# Fitting a nanobody to a mycobacterial nitroreductase

Exposed strands and loops pose a chemical problem for a binder: their polar groups are already satisfied by water, so covering them requires replacement hydrogen bonds. This site on a nitroreductase from Mycobacteriaceae offered such a surface, with small nonpolar patches among charged side chains.

Target sequence: MAGMPQRFPDGHWGREDISPLFKPALAFASTAVGSRVIRALVPLDRRVLRATKGKYTLFGPTSMPELLLTTTGRKSGQPRLSALSYLREGERLLVLGSNFGQQHHPAWSLNLLANPEAVVAINGIEIPVTATLVTGPERDAGLARFLAYPMYQAYRTRTDRELRLFALTPR

Starting nanobody: EVQLVESGGGLVQPGGSLRLSCVGSGRVSRIYSTGWYRQAPGQEPEFLARIGRAGSTLYADSVKGRFTISRDLAKSTVYLQMDYLKPEDTAVYYCNAWVLRGLKNAWGQGTQVTVSS

The predicted pose of the binder on its target:
Amino acid sequence: MAGMPQRFPDGHWGREDISPLFKPALAFASTAVGSRVIRALVPLDRRVLRATKGKYTLFGPTSMPELLLTTTGRKSGQPRLSALSYLREGERLLVLGSNFGQQHHPAWSLNLLANPEAVVAINGIEIPVTATLVTGPERDAGLARFLAYPMYQAYRTRTDRELRLFALTPR
Amino acid sequence: EVQLVESGGGLVQPGGSLRLSCVGSGRVSRIYSTGWYRQAPGQEPEFLARIGRAGSTLYADSVKGRFTISRDLAKSTVYLQMDYLKPEDTAVYYCNAWVLRGLKNAWGQGTQVTVSS
């Protein structure tokens, strides 16, 4: 049996349950306009997250916890960085390939299907992981947790494609 | 730091085989992933294959089925077995590693492979 000797650290900022005090920001983020604004800020948020190795995010206390995921580009073989919201599930982290509700799958999702080895950075700590595509009732349960957030509900309504749920397990 | 040294290049006839070796030294325990690239004169570098820390492999479509990446952990060595070589495989072949704590690139100096009659 492969052990799980490494645990993911807690994120410095971010919440799994949304404070009512941030409802207006979350309502804006759920609109089509707000989603575009947030997507436009992703490069800056990624720079902050990268510079702090997953410790700080641009959106701070008003958002879900975020990690920096490095996947292997399936065509280039180069490292590809993505800033992703995540939910904790025991010793695993869950990430959802919503891509802000766009019709195409995010590149990191395709990269993980081609090569499940990746690196997660949280709170300044890099942890090698293996990604597993979550299927069946486990996927439904995990997806339901993401859809409890208004932003993800909005993303879901903008696309017909299957949203892939991955579990990230420390190596 | 991590250092990489390639070997095994040379001249081979079309249809032949070569095995390239990439020996790592230094802080090799920090290597997350090791891969092979090639570059012919006047061309952009081309990704060929990559093997991860857990043994997962990824191949470029252009070489899938002909090239095999493997490793010997005891020797800190990654191999590229190249079969059914064609003249268009002629290039300088480079070993690359991603090293944890920043995922920085380490590159070897390259080894020439020439496929010619």
């Amino acid at each position: 049996m492969a052990g799980m000797p490494q645990r993911f650290p807690d994120g410095h900022w971010g919440r799994e349950d949304i404070s009512p005090l941030f409802k207006p920001a979350l309502a804006f983020a759920s609109t089509a306009v707000g989603s575009r604004v947030i997507r436009a800020l992703v490069p800056l948020d990624r720079r902050v997250l990268r510079a702090t190795k997953g410790k700080y995010t641009l959106f701070g206390p008003t958002s879900m916890p975020e990690l920096l995921l490095t996947t292997t580009g399936r065509k280039s073989g180069q490292p590809r960085l993505s800033a992703l919201s995540y939910l904790r599930e025991g010793e695993r982290l869950l990430v959802l390939g919503s891509n802000f509700g766009q019709q195409h799958h995010p590149a990191w999702s395709l990269n993980l299907l081609a090569n499940p080895e990746a690196v997660v950075a949280i709170n300044g700590i890099e942890i090698p992981v293996t990604a597993t595509l979550v299927t069946g009732p486990e996927r439904d349960a995990g997806l339901a947790r993401f859809l409890a957030y208004p932003m993800y509900q909005a993303y879901r309504t903008r696309t017909d494609r299957e949203l892939r749920l991955f579990a990230l397990t420390p190596r | 730091e991590v250092q990489l040294v390639e070997s095994g290049g040379g001249l081979v006839q079309p249809g032949g085989s070569l095995r390239l070796s990439c020996v790592g030294s230094g802080r090799v325990s920090r290597i997350y992933s090791t891969g092979w690239y090639r570059q012919a004169p006047g061309q952009e570098p081309e990704f060929l294959a990559r093997i991860g820390r857990a043994g997962s492999t990824l191949y470029a479509d252009s070489v899938k089925g002909r090239f095999t990446i493997s490793r010997d952990l005891a020797k800190s060595t990654v191999y590229l077995q190249m079969d059914y070589l064609k003249p268009e495989d002629t290039a300088v072949y480079y070993c690359n590693a991603w090293v944890l704590r920043g995922l920085k690139n380490a590159w070897g100096q390259g080894t020439q492979v020439t496929v010619s009659s």

All structures and outcomes here were computed by a prediction model rather than measured, and real binding may differ. Residues are numbered sequentially along each chain, without an antibody numbering scheme.

At the start, the binder's CDR2 loop hydrogen-bonded to target Glu117 through the backbone of residues 53 to 56. Binder Tyr32 bonded to the backbone of target Glu117 and Ala118, while binder Tyr37, Phe47 and Arg50 met the loop around target Gly77. CDR3 covered target Pro79, Val119 and Pro128. Each round made one substitution in the parent, the best design up to that point.

## Round 1: Arg101 to Thr

Changing binder Arg101 to Thr in CDR3 had an essentially neutral predicted effect, and the parent was kept. Arginine had hydrogen-bonded through its backbone to target Glu126, whereas threonine only grazed target Lys53 and Glu126. Neither that bond nor the positive charge appeared essential.

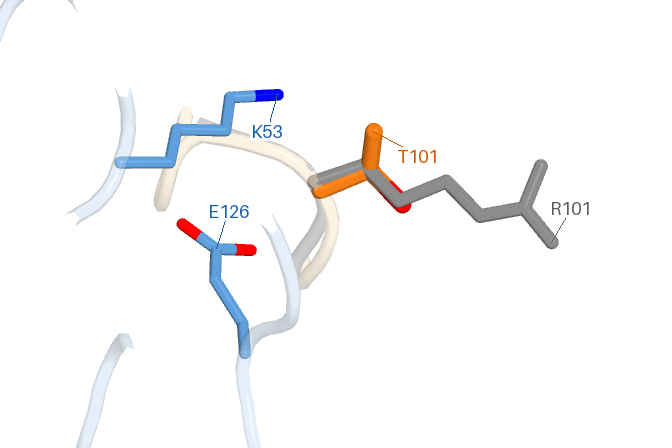
Binder Arg101 to Thr, with the old side chain in gray, the new one in orange, and target Lys53 and Glu126 in blue. In every panel, a dashed line is a polar contact in that particular model; a bond that most other predictions lack is treated as absent in the text.

## Round 2: Arg53 to Ser

The predicted effect of binder Arg53 to Ser was positive, and this variant became the parent. The CDR2 residue kept its backbone hydrogen bond to target Glu117 and gained a bond to target Arg171. A small hydroxyl side chain probably suited the neighborhood of that arginine better than another long, positive one.

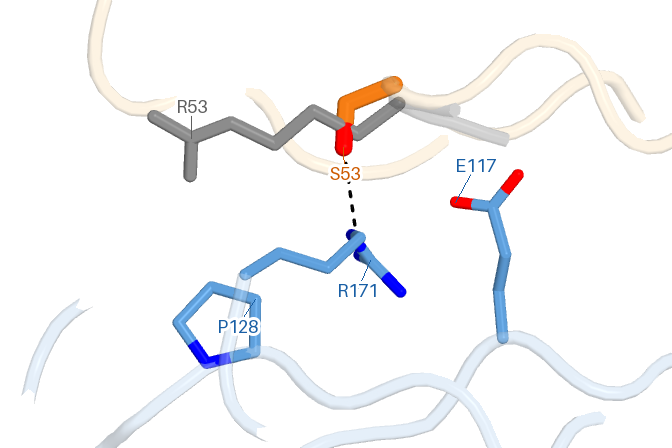
Binder Arg53 to Ser, with target Glu117, Pro128 and Arg171.

## Round 3: Leu103 to Gly

Binder Leu103 to Gly was about neutral in the prediction and was not adopted. Leucine had rested against target Thr70, Val119 and Glu126. Glycine made no consistent contact, and its CDR3 neighbor Gly102 lost a backbone hydrogen bond to target Glu126. The contacts did not explain why these losses were tolerated.

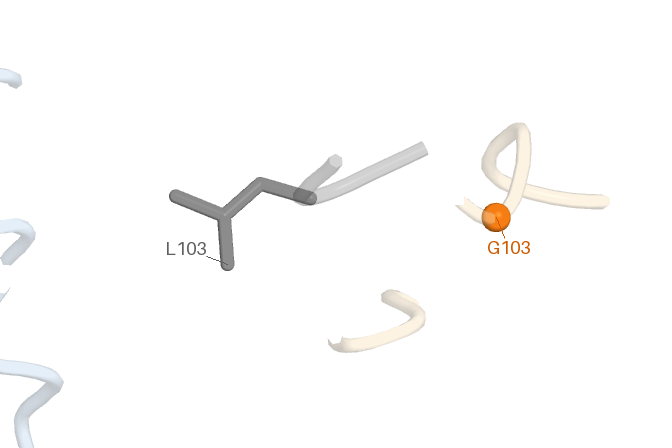
Binder Leu103 to Gly, with the old binder laid onto the new pose and no target residue near enough to draw.

## Round 4: Ala54 to Asn

A strongly negative predicted effect ruled out binder Ala54 to Asn. Like alanine, asparagine lay against target Glu117 and Arg171 and bonded to Glu117 through its backbone. Elsewhere, binder Tyr37 and Ser53 gained hydrogen bonds to target Gln78 and Glu117, respectively, while binder Leu58 left target Thr72. The larger polar group may have crowded CDR2, but the contacts alone did not account for so large a penalty.

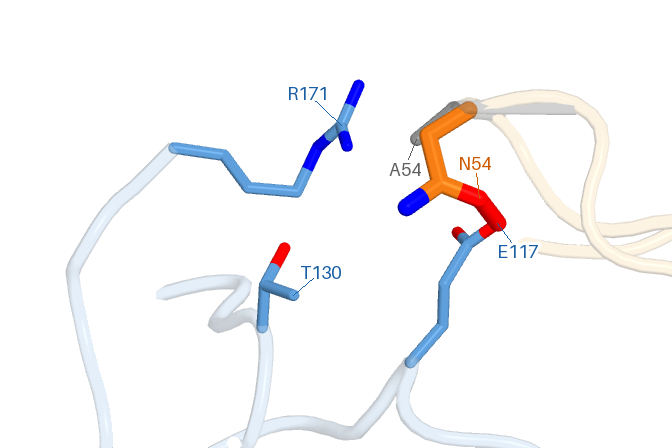
Binder Ala54 to Asn, with target Glu117, Thr130 and Arg171.

## Round 5: Ser53 to Phe

For binder Ser53 to Phe, the predicted effect was negative, so serine stayed. The ring lay against target Glu117, Pro128 and Arg171, preserving the backbone bond to Glu117 but giving up the hydrogen bond to Arg171. Since serine had also outperformed arginine, this position seemed to prefer a small polar group to a bulky one.

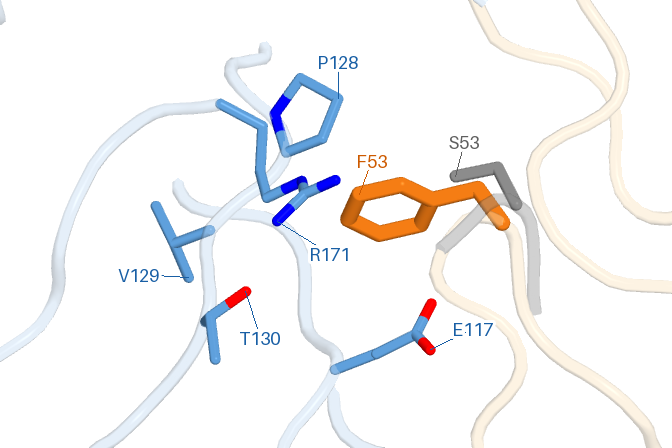
Binder Ser53 to Phe, with target Glu117, Pro128, Val129, Thr130 and Arg171.

## Round 6: Ser56 to Pro

Binder Ser56 to Pro had a strongly negative predicted effect and was discarded. Serine had hydrogen-bonded to target Glu117 through both backbone and side chain, but proline merely touched it. Binder Gly55 also lost its bond to that glutamate, and binder Leu58 and Leu100 lost contact with target Thr72 and Pro128, respectively. Proline lacks both an amide hydrogen and a hydroxyl, which probably undermined the CDR2 arrangement around the acidic group.

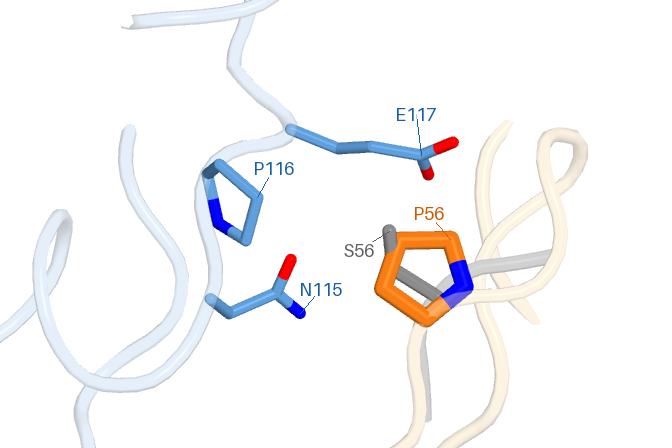
Binder Ser56 to Pro, with target Asn115, Pro116 and Glu117.

## Round 7: Gly52 to His

With binder Gly52 to His, the predicted effect was strongly negative, and the parent stood. This CDR2 glycine had only brushed target Glu117, yet the histidine variant could not be placed reliably on the target. Glycine may have provided room, or a backbone shape, that histidine could not.

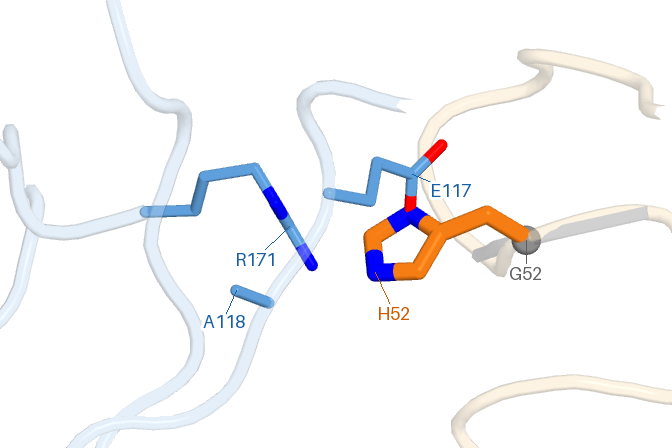
Binder Gly52 to His, laid onto the parent's pose, with target Glu117, Ala118 and Arg171.

## Round 8: Gly52 to Leu

Changing binder Gly52 to Leu gave a negative predicted effect, so glycine was retained. Leucine settled against target Asn115 and Glu117. New hydrogen bonds joined binder Tyr37 to the target Ser76 backbone, binder Ser53 to target Glu117, and binder Ser56 to target Asn115. These additions apparently did not repay the cost of accommodating a side chain.

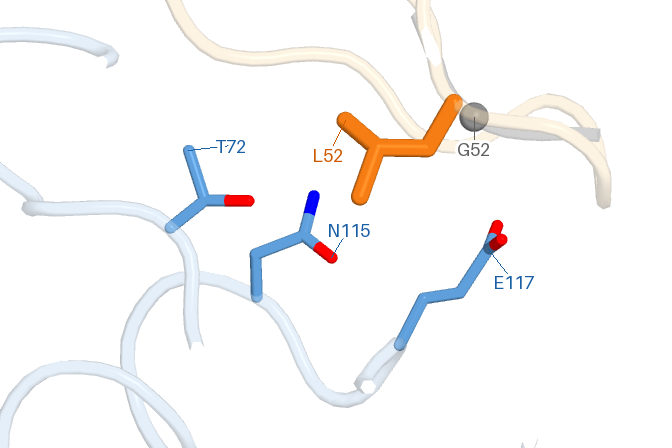
Binder Gly52 to Leu, with target Thr72, Asn115 and Glu117.

## Round 9: Gly52 to Asn

Binder Gly52 to Asn was set aside for its strongly negative predicted effect. The variant had no dependable binding geometry. All the replacements thus pointed to a need for glycine's compactness or flexibility, although size alone could not explain why asparagine fared worse than leucine.

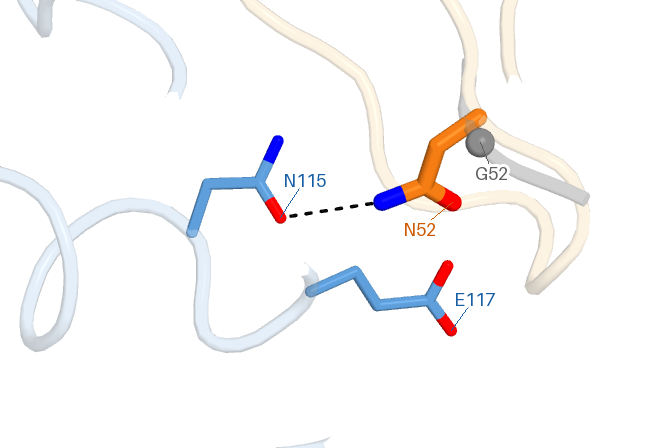
Binder Gly52 to Asn, with target Asn115 and Glu117.

## Round 10: Arg50 to Glu

The charge reversal of binder Arg50 to Glu had a strongly negative predicted effect and was not kept. The CDR2 arginine had hydrogen-bonded to the backbone of target Gly77; with glutamate, the binder's placement became uncertain. A carboxylate cannot donate a hydrogen bond to a backbone carbonyl, which offered a likely explanation.

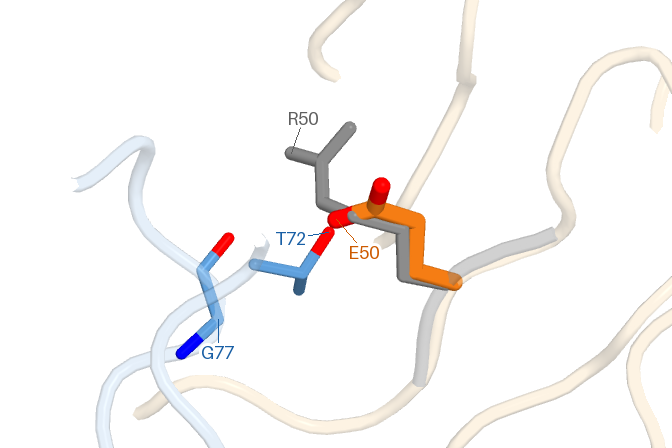
Binder Arg50 to Glu, laid onto the parent's pose, with target Thr72 and Gly77.

## Round 11: Leu58 to Phe

The predicted effect was negative for binder Leu58 to Phe, leaving the parent unchanged. In the parent, this CDR2 leucine lay against target Thr72 and Arg74. Phenylalanine kept Arg74 but exchanged Thr72 for target Ala114, suggesting that a flat ring fitted less well than a branched chain.

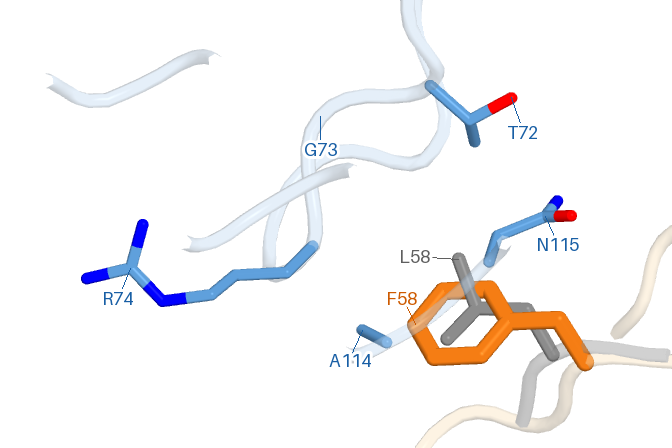
Binder Leu58 to Phe, with target Thr72, Gly73, Arg74, Ala114 and Asn115.

## Round 12: Leu58 to Gln

Binder Leu58 to Gln also had a negative predicted effect, and leucine remained. Glutamine replaced the nonpolar contacts with hydrogen bonds to target Asn115 and the backbone of target Gly73 and Arg74. Such bonds compete with water and may have been worth less than leucine's fit.

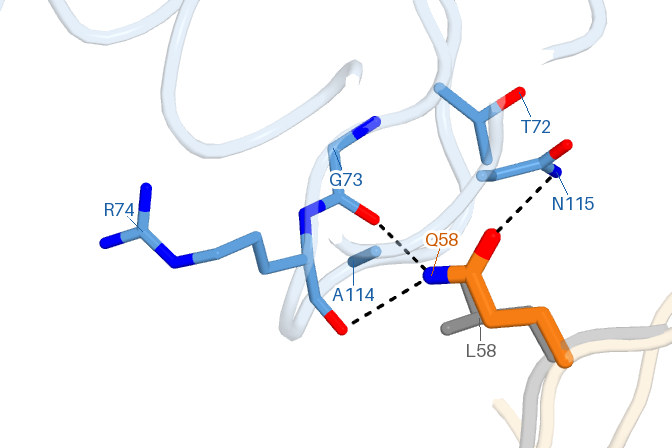
Binder Leu58 to Gln, with target Thr72, Gly73, Arg74, Ala114 and Asn115.

## Round 13: Tyr32 to Glu

In CDR1, binder Tyr32 to Glu produced a strongly negative predicted effect and was dropped. The parent's tyrosine had covered target Val119, whereas the variant yielded no trustworthy arrangement of the complex. Putting a charge beside that nonpolar side chain, in a region containing target Glu126, was probably unfavorable.

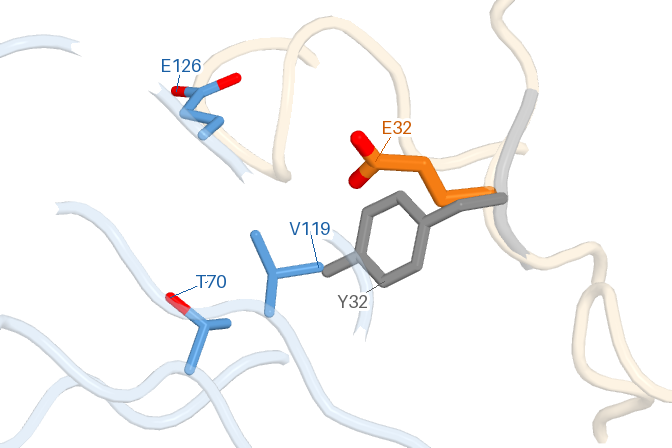
Binder Tyr32 to Glu, laid onto the parent's pose, with target Thr70, Val119 and Glu126.

## Round 14: Trp98 to Leu

Binder Trp98 to Leu had a positive predicted effect and joined Ser53 in a new parent. The CDR3 tryptophan had spanned target Thr72, Gly77, Gln78 and Pro79, while leucine touched only Pro79. Binder Tyr37 gained hydrogen bonds to target Gln78 and the Ser76 backbone, and binder Leu103 reached target Pro79.

In exchange, binder Leu58 and Leu100 lost contact with target Thr72 and Val119, respectively, and binder Arg101 lost its backbone bond to target Glu126. The smaller side chain may have let its neighbors settle more favorably around the target loop.

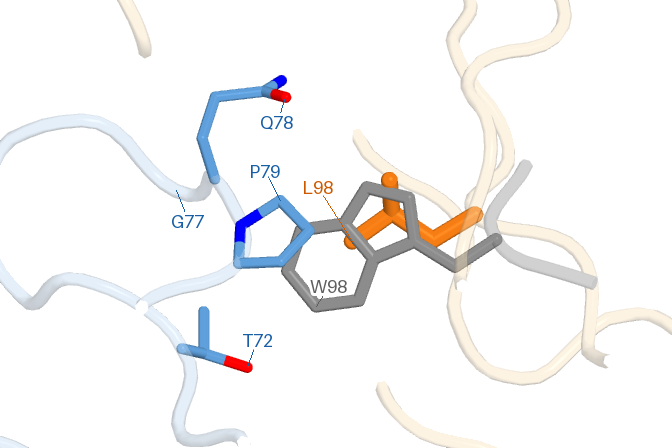
Binder Trp98 to Leu, with target Thr72, Gly77, Gln78 and Pro79.

## Round 15: Gly55 to Met

The predicted effect of binder Gly55 to Met was roughly neutral, so it was not carried forward. The backbone hydrogen bond to target Glu117 survived, probably explaining the tolerance, and the new side chain added no contact. Binder Arg101 regained its bond to target Glu126, while binder Ala54 lost contact with target Arg171.

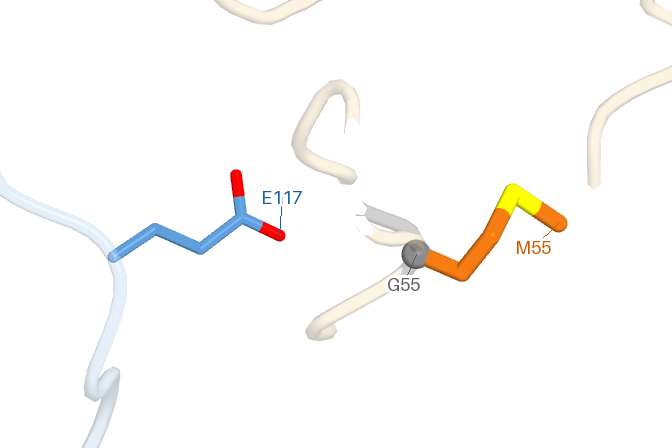
Binder Gly55 to Met, with target Glu117.

## The design with Arg53 to Ser and Trp98 to Leu

The best design overall carried Arg53 to Ser and Trp98 to Leu. It was predicted to improve on the starting nanobody, and its interface was modelled with confidence.

Final sequence: EVQLVESGGGLVQPGGSLRLSCVGSGRVSRIYSTGWYRQAPGQEPEFLARIGSAGSTLYADSVKGRFTISRDLAKSTVYLQMDYLKPEDTAVYYCNALVLRGLKNAWGQGTQVTVSS

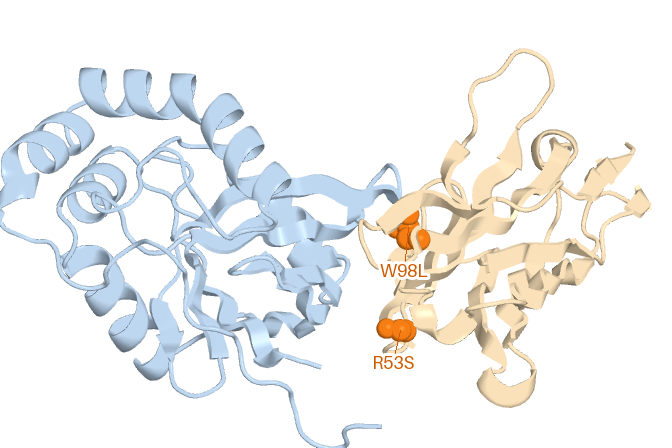
The whole final complex, with the target in pale blue, the binder in pale orange, and side chains that differ from the start as orange spheres.

## What this target wants from a binder

The predictions favored a compact CDR2 presenting its backbone to target Glu117, with glycine at binder position 52, small residues at 53 and 54, and serine's hydrogen-bond donors at 56. Around it, they favored aromatic Tyr32 over target Val119, the donor Arg50 at target Gly77, and branched, nonpolar leucines at binder positions 58 and 98, against target Arg74 and Pro79. Binder positions 55, 101 and 103 each tolerated the one substitution tried.

They disfavored a side chain at binder position 52, added bulk at 53 or 54, proline at 56, glutamate at 32 or 50, and a ring or amide at 58. On this surface, predicted improvement seemed to depend more on fit than on adding contacts.